Mutational analysis of a nanobody modelled against a phage head-tail connector protein

The starting design was a 120-residue nanobody that sat against a largely helical surface of its target, a phage gp6-like head-tail connector protein from Eubacteriales. All complexes described here were modelled, and the binding outcomes drawn from them are predictions, not measurements. Residues are numbered sequentially along each chain, without an antibody numbering scheme.

Target sequence: MTVSLEEVKLYLRVDSNEEDELITSFIFTIEELCEGVLRRPLTEFAIVPETIKQAILYGVGCLYEQREIADIKAILVFLKSVLFSYRQEEW

Starting nanobody sequence: QVQLQESGGGLVQAGGSLRLSCAASGRTSSLIVMAWFRQTPGKEREFVAAIDIRRGIALYADSVKGRLTISRGNAKNTVSLQMNVLKPDDTAVYYCAAGFTEDDDAFEYWGQGTQVTVSS

Structure prediction before any mutation:
């Protein structure tokens, strides 16, 4: 995981462990979306840019707030805008 | 189908401020995000800031965090970029971009750009 569960829980203001598995699944989901936008794995970054970390936190926040009714396409549109500069190799 | 118009650029002394605006017009019903990018000659466009239009949540590049603020404008589908404590390194053409839910591609809607020049 590019961001830690602890970092995400701080961002969400969650102080219990009851949702740890759910939040972890959200992190994987958003990281996978980010990798799709970037067209490369996050592990290719020696140091993951802070903008990418913020994008992950944003996406997890959206999923956590909206759960099953989350608009994944809207999240993806936002991710494309903020990650634009990191995928520009073949434009 | 969509037009983006930037305004507010100009020449300013280092330490000064400018406020950029961008208005989206045309077919805007599925607008999700408006963003600012900047470009200096010989370099690729650099992300500056983006705002989720529906939630008002903003994200910033590290190089501008704390100095630049993106916000929704008073008019519908308008955003502004308040630029404070400007540095010569902020000199660039600033572009507005917009993202929509029905688009499968990357952002194809960009403004023409507005020049910001910061003198020392």
């Amino acid at each position: 995981m590019t961001v830690s569960l602890e970092e995400v829980k701080l961002y969400l203001r969650v102080d219990s462990n009851e949702e740890d598995e759910l939040i972890t699944s959200f992190i994987f989901t958003i990281e996978e979306l980010c990798e799709g936008v970037l067209r490369r794995p996050l592990t290719e970054f020696a140091i993951v840019p802070e903008t990418i970390k913020q994008a992950i936190l944003y996406g997890v926040g959206c999923l956590y707030e909206q759960r099953e009714i989350a608009d994944i396409k809207a999240i993806l549109v936002f991710l494309k805008s903020v990650l634009f500069s990191y995928r520009q190799e073949e434009w | 189908q969509v037009q983006l118009q930037e305004s507010g650029g100009g020449l300013v002394q280092a330490g000064g401020s400018l406020r950029l605006s961008c208005a989206a017009s045309g077919r805007t019903s599925s607008l999700i995000v408006m963003a600012w990018f900047r470009q200096t000659p010989g370099k690729e466009r650099e992300f500056v800031a983006a705002i989720d239009i529906r939630r008002g949540i903003a994200l910033y590049a590290d190089s501008v965090k704390g100095r630049l603020t993106i916000s929704r404008g008073n008019a519908k589908n308008t955003v502004s970029l308040q630029m404070n404590v400007l540095k010569p390194d902020d000199t660039a053409v600033y572009y507005c971009a917009a993202g929509f839910t029905e688009d499968d591609d990357a952002f194809e809607y960009w403004g023409q750009g507005t020049q910001v020049t910061v003198s020392s």

The nanobody's Val33 in CDR1 and its Ala50, Asp52 and Leu59 in CDR2 gathered around target Phe78, with Asp52 also hydrogen-bonding to target Tyr58. Nearby, nanobody Ile32 rested on target Ala74 and Val77. From the framework, Phe47 lay against target Thr51 and Val82, while Phe37 and Trp110 met target Phe84. In CDR3, Asp104 formed a salt bridge with target Lys73. Each trial mutated the nanobody and was compared with the best design so far, termed the working design.

Binding was first evaluated for p.Ala106Gly, which was predicted to help. This CDR3 alanine had only grazed target Arg87, and the glycine only grazed target Lys80. Elsewhere, framework Asp62 gained hydrogen bonds to target Thr51, although framework Glu44 came near the like-charged target Glu89. Glycine's backbone freedom may have let the nanobody settle differently. The mutation entered the working design.

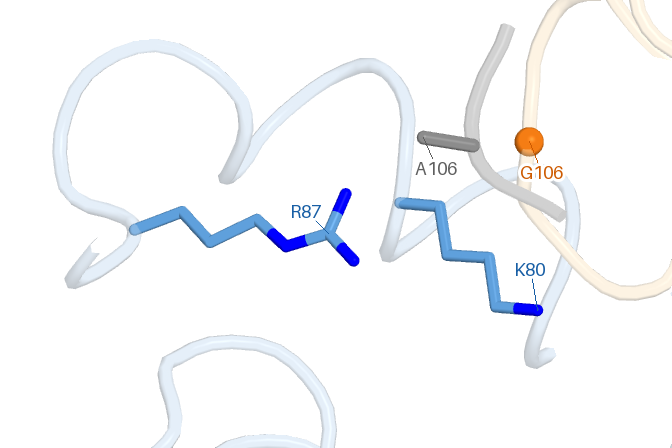
The p.Ala106Gly site near target Lys80 and Arg87, with the old side chain in gray, the new in orange and target residues in blue. The close-ups each come from a single predicted structure, whose polar contacts are dashed; the discussion ignores those that don't recur across predictions.

Scoring of p.Asp105Thr against the target placed it below the working design in predicted binding. The CDR3 aspartate had made marginal contact with target Lys80, whereas threonine made no lasting contact. Removing a negative charge near a lysine may have cost some electrostatic attraction.

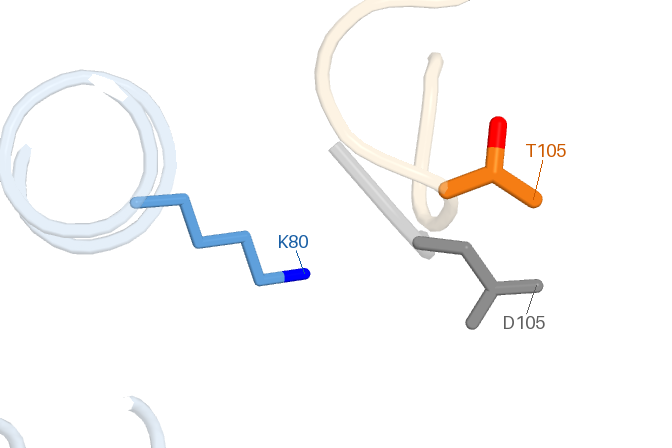
The p.Asp105Thr site with target Lys80.

For p.Leu59Arg/p.Thr101Ser, the prediction was much worse binding. Leu59 had packed against target Gln54, Ala55, Phe78 and Val82, and CDR3 Thr101 against target Ala74, but the variant could not be placed with confidence. Burying a charge in the leucine's mostly nonpolar site was a plausible cause, though the two mutations were not separated.

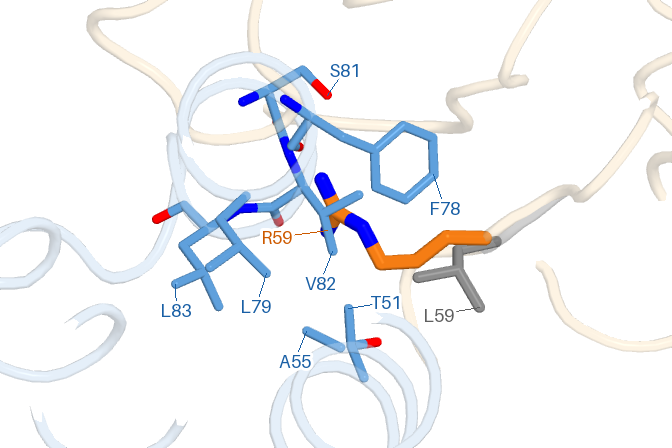
The p.Leu59Arg mutation laid onto the earlier design's pose, near target Ala55, Phe78 and Val82.

Evaluation of p.Ile32Val/p.Thr101Ile indicated that it would neither help nor hurt binding. The shorter Val32 still reached target Ala74 and Val77, while Ile101 kept the contact with target Ala74 and added one with target Lys73. Both changes may have been tolerated, or they may have offset each other. Neither was retained from this trial.

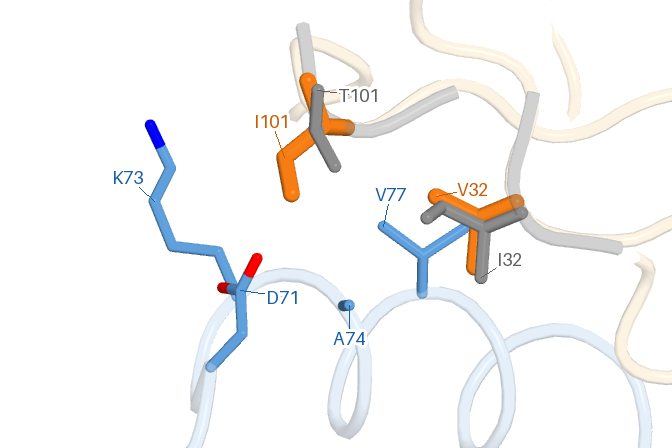
The p.Ile32Val/p.Thr101Ile sites with target Asp71, Lys73, Ala74 and Val77.

Scoring placed p.Ala50Trp/p.Asp104Met far below the working design in predicted binding. Ala50 had lain against target Phe78, and Asp104 had contributed its salt bridge to target Lys73 and a backbone hydrogen bond to target Lys80. No reliable pose emerged. Crowding by the tryptophan, loss of the charge, or both could have been responsible.

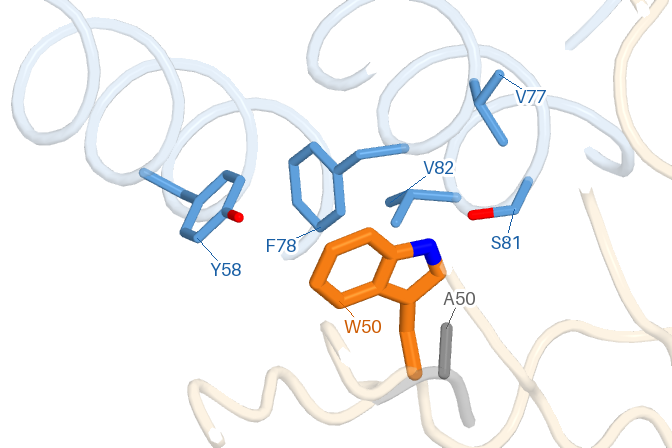
The p.Ala50Trp site with target Tyr58, Phe78, Ser81 and Val82.

The expected result of p.Ile32Leu/p.Ile57Ala was much weaker binding. Leu32 still met target Ala74 and Val77, and Ala57 in CDR2 still met target Tyr58, but the nanobody's Thr101 lost its hold on target Ala74. Alanine offers an aromatic ring much less surface than isoleucine does, which may have contributed, although the contacts alone did not explain so large a decline.

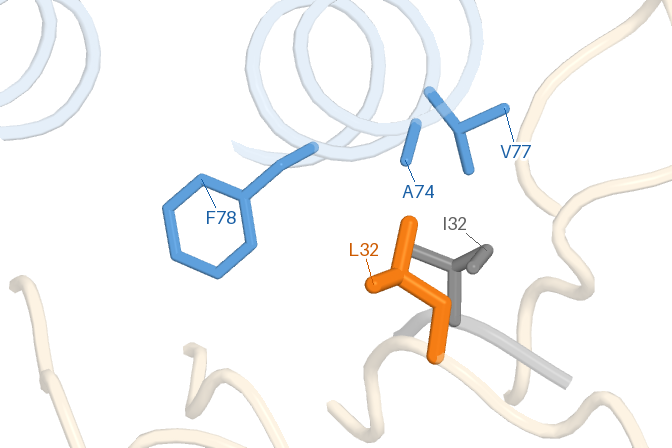
The p.Ile32Leu site with target Ala74, Val77 and Phe78.

Binding was evaluated for p.Ile57Phe, which was predicted to hurt it. Like the isoleucine, the phenylalanine packed on target Tyr58. In the framework, Tyr60 gained a backbone hydrogen bond to target Gln54 and Glu44 moved away from target Glu89, but Asp62 lost hydrogen bonds to target Thr51. The larger ring appeared to shift this edge of the interface unfavorably.

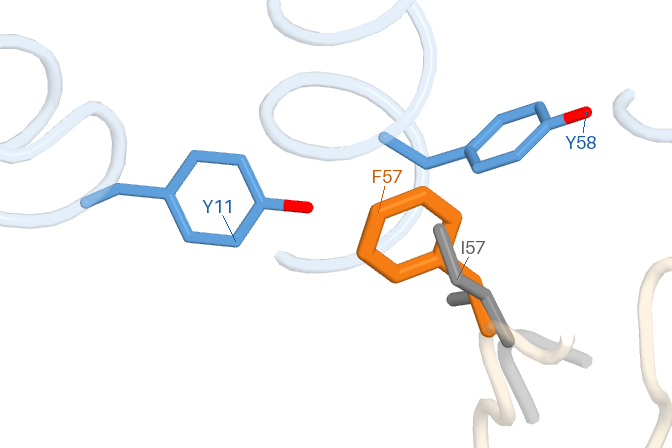
The p.Ile57Phe site with target Tyr11 and Tyr58.

Scoring of p.Ile51Phe/p.Gly106Trp put its predicted binding level with that of the working design. Position 51 in CDR2 scarcely reached target Phe78 with either side chain. Trp106, unlike the glycine, packed extensively against target Val37, Lys80, Leu83, Phe84 and Arg87. Nanobody Asp62 and Trp110 also gained packing, but hydrogen bonds from Tyr60 and Asp62 to target Thr51 were lost, as was the Thr101 contact with target Ala74. There was thus room for bulk at position 106, but the gains seemed to be cancelled elsewhere, and the pair was not adopted.

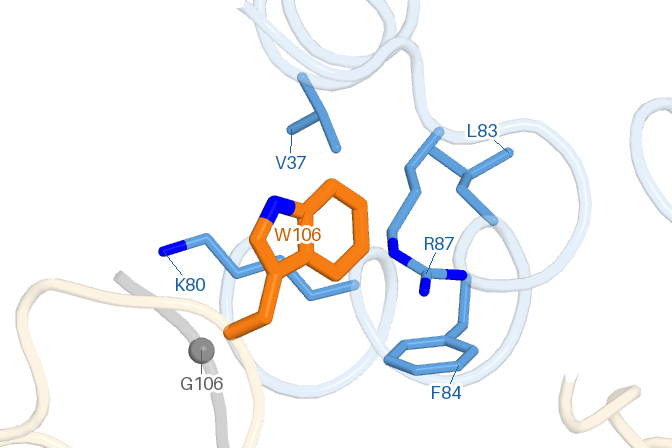
The p.Gly106Trp site with target Val37, Lys80, Leu83, Phe84 and Arg87.

For p.Asp52Tyr/p.Leu59Phe, much poorer binding was predicted. Asp52 had hydrogen-bonded to target Tyr58 and lain against both that ring and target Phe78, which Leu59 also touched. With aromatic residues at both positions, the model found no dependable arrangement. The closely fitted patch probably lacked room for them, though neither could be blamed individually.

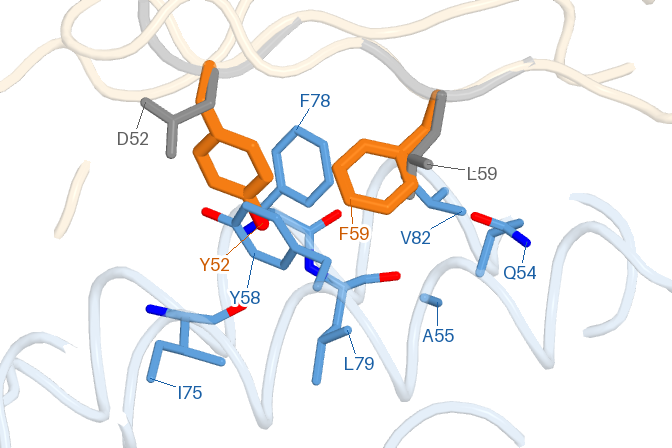
The p.Asp52Tyr/p.Leu59Phe mutations laid onto the earlier design's pose, near target Gln54, Tyr58, Phe78 and Val82.

On evaluation, p.Thr101Asn was predicted to leave binding about the same. The threonine's packing on target Ala74 gave way to a hydrogen bond between the asparagine and target Asp71. A polar contact could apparently substitute for a small nonpolar one here, but it brought no advantage and Thr101 was kept.

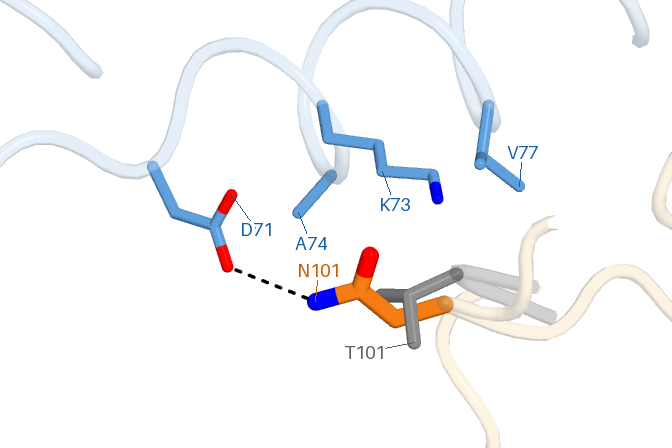
The p.Thr101Asn site with target Asp71, Lys73, Ala74 and Val77.

Scoring ranked p.Ala50Phe far beneath the working design in predicted binding. Where alanine had packed on target Phe78, phenylalanine left the complex without a credible pose. This single mutation showed that a change at position 50 was enough to disrupt the model, most likely because the space held little more than a methyl group.

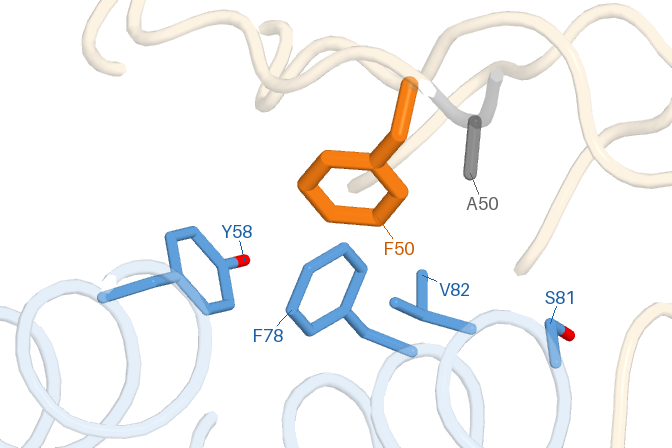
The p.Ala50Phe site with target Tyr58, Phe78, Ser81 and Val82.

The likely effect of p.Thr101Val, as computed, was worse binding. Valine packed on target Lys73 instead of target Ala74, and the nanobody's Asp105 gained salt bridges with target Arg39 and Arg87. These contacts did not explain the decline, particularly since asparagine had also left target Ala74 without penalty.

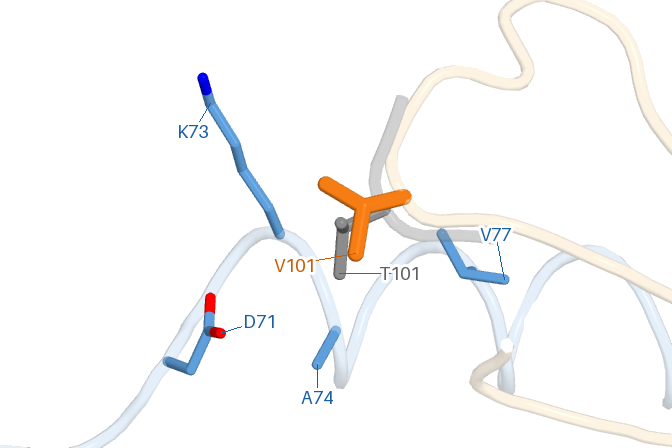
The p.Thr101Val site with target Asp71, Lys73, Ala74 and Val77.

Binding was evaluated for p.Ala50Arg/p.Arg55His, which was predicted to impair it severely. In the working design, Arg55 of CDR2 packed on target Cys62 and formed a salt bridge with target Glu65, which a shorter, mostly neutral histidine would struggle to maintain. Arg50 meanwhile brought bulk and charge to the site beside target Phe78. Either could account for the absence of a trustworthy pose.

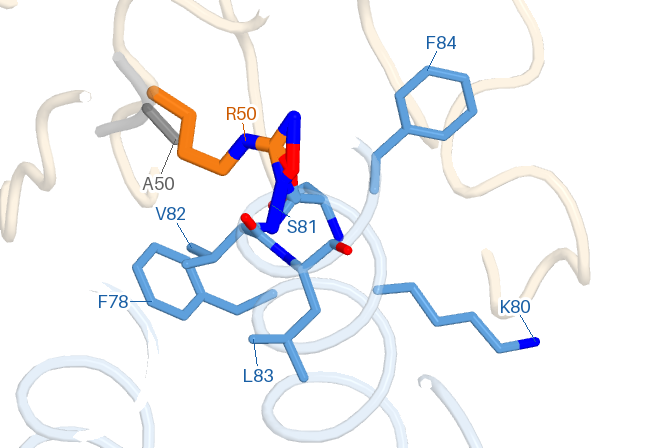
The p.Ala50Arg site with target Phe78, Ser81 and Val82.

Scoring of p.Phe100Gly placed it under the working design in predicted binding. This CDR3 position only brushed target Val77 before and after. However, framework Phe37 lost target Phe84, and framework Phe47 lost target Ser81 and its backbone hydrogen bond to target Ser85. New polar contacts from nanobody Tyr60 and Lys65 to target Gln54 and Glu50, respectively, did not compensate. Phe100 may therefore have supported the shape of the binding surface from within.

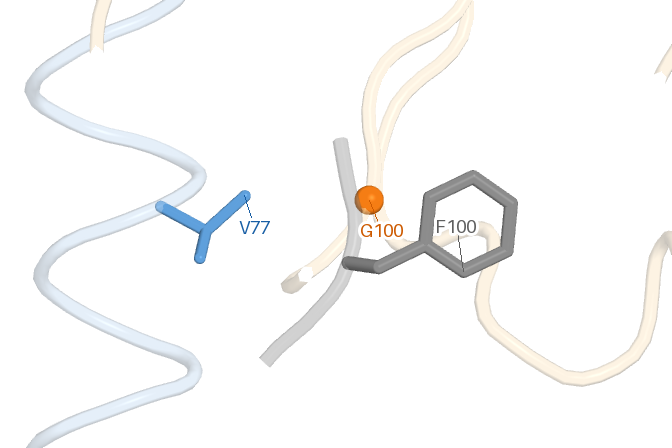
The p.Phe100Gly site with target Val77.

For p.Val33Met/p.Ala50Trp, the prediction was a large loss of binding. Val33 had packed on target Phe78 and Ser81, with Ala50 against the same ring, and enlarging both left the binding mode unresolved. The result matched the other bulky replacements of Ala50 and so revealed little about methionine at position 33.

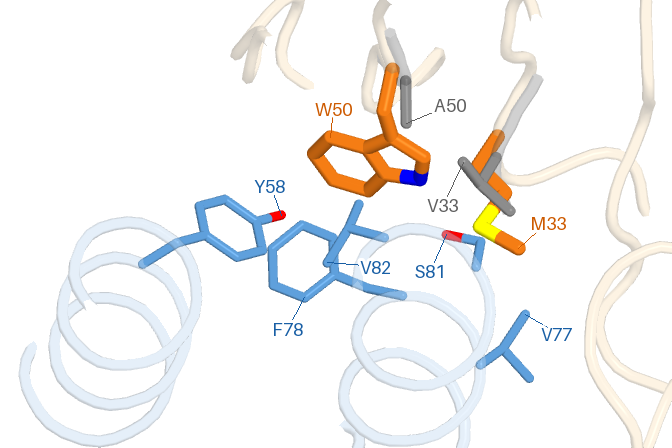
The p.Val33Met/p.Ala50Trp sites with target Tyr58, Val77, Phe78 and Ser81.

Evaluation of p.Ile32Leu/p.Ile51Gln indicated that it would hurt binding. Leu32 preserved the packing on target Ala74 and Val77, and Gln51 stayed as remote from target Phe78 as the isoleucine had been. Nanobody Val33 gained target Val77, but Thr101 again lost target Ala74. That loss accompanied both Leu32 variants, suggesting that leucine's different branching disturbed the neighboring loop, although it was never tested alone.

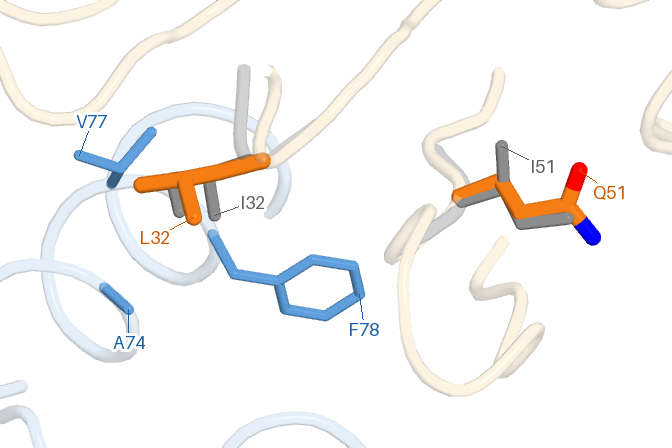
The p.Ile32Leu/p.Ile51Gln sites with target Ala74, Val77 and Phe78.

Scoring of p.Thr101Ile/p.Phe107Val placed it above the working design in predicted binding. Ile101 retained target Ala74 and added both packing and a backbone hydrogen bond with target Lys73. Also in CDR3, Val107 made a backbone hydrogen bond to target Ser81, on which the phenylalanine had packed. Framework Asp62 and Trp110 gained packing on target Glu50 and Phe84, respectively, while Phe47 lost target Ser81. The smaller residue at 107 may have let the loop approach more closely, but neither mutation was isolated, and Ile101 had brought no gain alongside Val32. Both entered the working design.

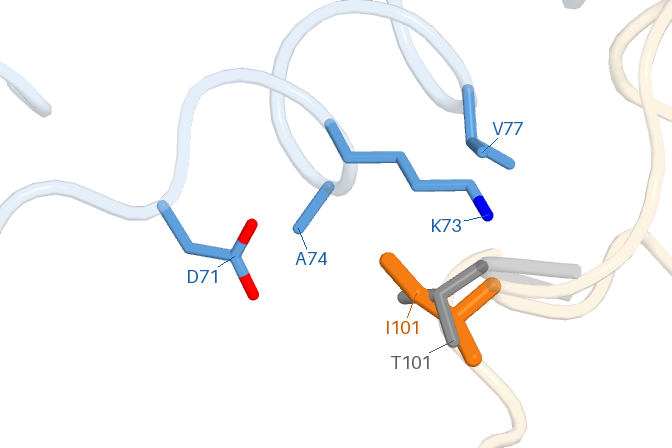
The p.Thr101Ile site with target Asp71, Lys73, Ala74 and Val77.

For p.Asp104Glu, essentially no change in binding was expected. Glutamate preserved the charge and the backbone hydrogen bond to target Lys80, although the nanobody's Ile101 lost its hydrogen bond to target Lys73. A contact made through the main chain would plausibly be insensitive to an extra methylene group. Asp104 was kept.

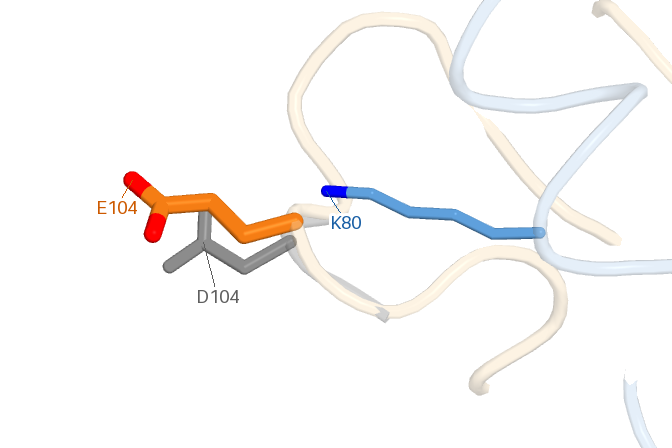
The p.Asp104Glu site with target Lys80.

The best design overall was p.Thr101Ile/p.Ala106Gly/p.Phe107Val, with all its mutations in CDR3. It was predicted to bind better than the starting design, and its interface was modelled with moderate confidence.

Final nanobody sequence: QVQLQESGGGLVQAGGSLRLSCAASGRTSSLIVMAWFRQTPGKEREFVAAIDIRRGIALYADSVKGRLTISRGNAKNTVSLQMNVLKPDDTAVYYCAAGFIEDDDGVEYWGQGTQVTVSS

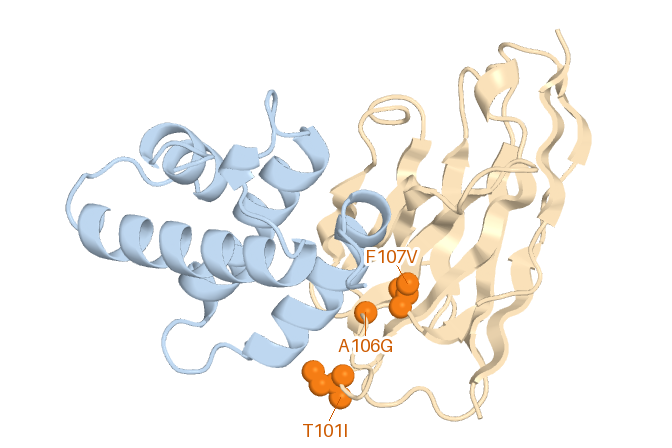
The final complex, with the target in pale blue, the nanobody in pale orange and side chains that differ from the start as orange spheres.

Taken together, the predictions favored a close, mostly nonpolar fit around target Phe78 and Tyr58. On the nanobody, this meant a small residue at position 50, aliphatic side chains at Ile32, Val33, Ile57 and Leu59, and Asp52 as a hydrogen-bond partner for target Tyr58. The best model also retained framework Phe37, Phe47 and Trp110 over target Val82 and Phe84, with Phe100 as a probable internal support. Around this core, nanobody Asp62 hydrogen-bonded to target Thr51, and nanobody Arg55, Lys65 and Asp105 paired with the opposite charges of target Glu65, Glu50 and Arg87, respectively.

The predictions weighed most clearly against bulk at nanobody position 50, and also against phenylalanine at 57, glycine at 100, valine at 101 and threonine at 105. On the evidence of paired mutations only, they disfavored leucine at 32 and large or charged replacements at 59. Room for improvement lay in CDR3, where they favored glycine at 106 and isoleucine at 101 together with valine at 107, leaving the fit around target Phe78 intact.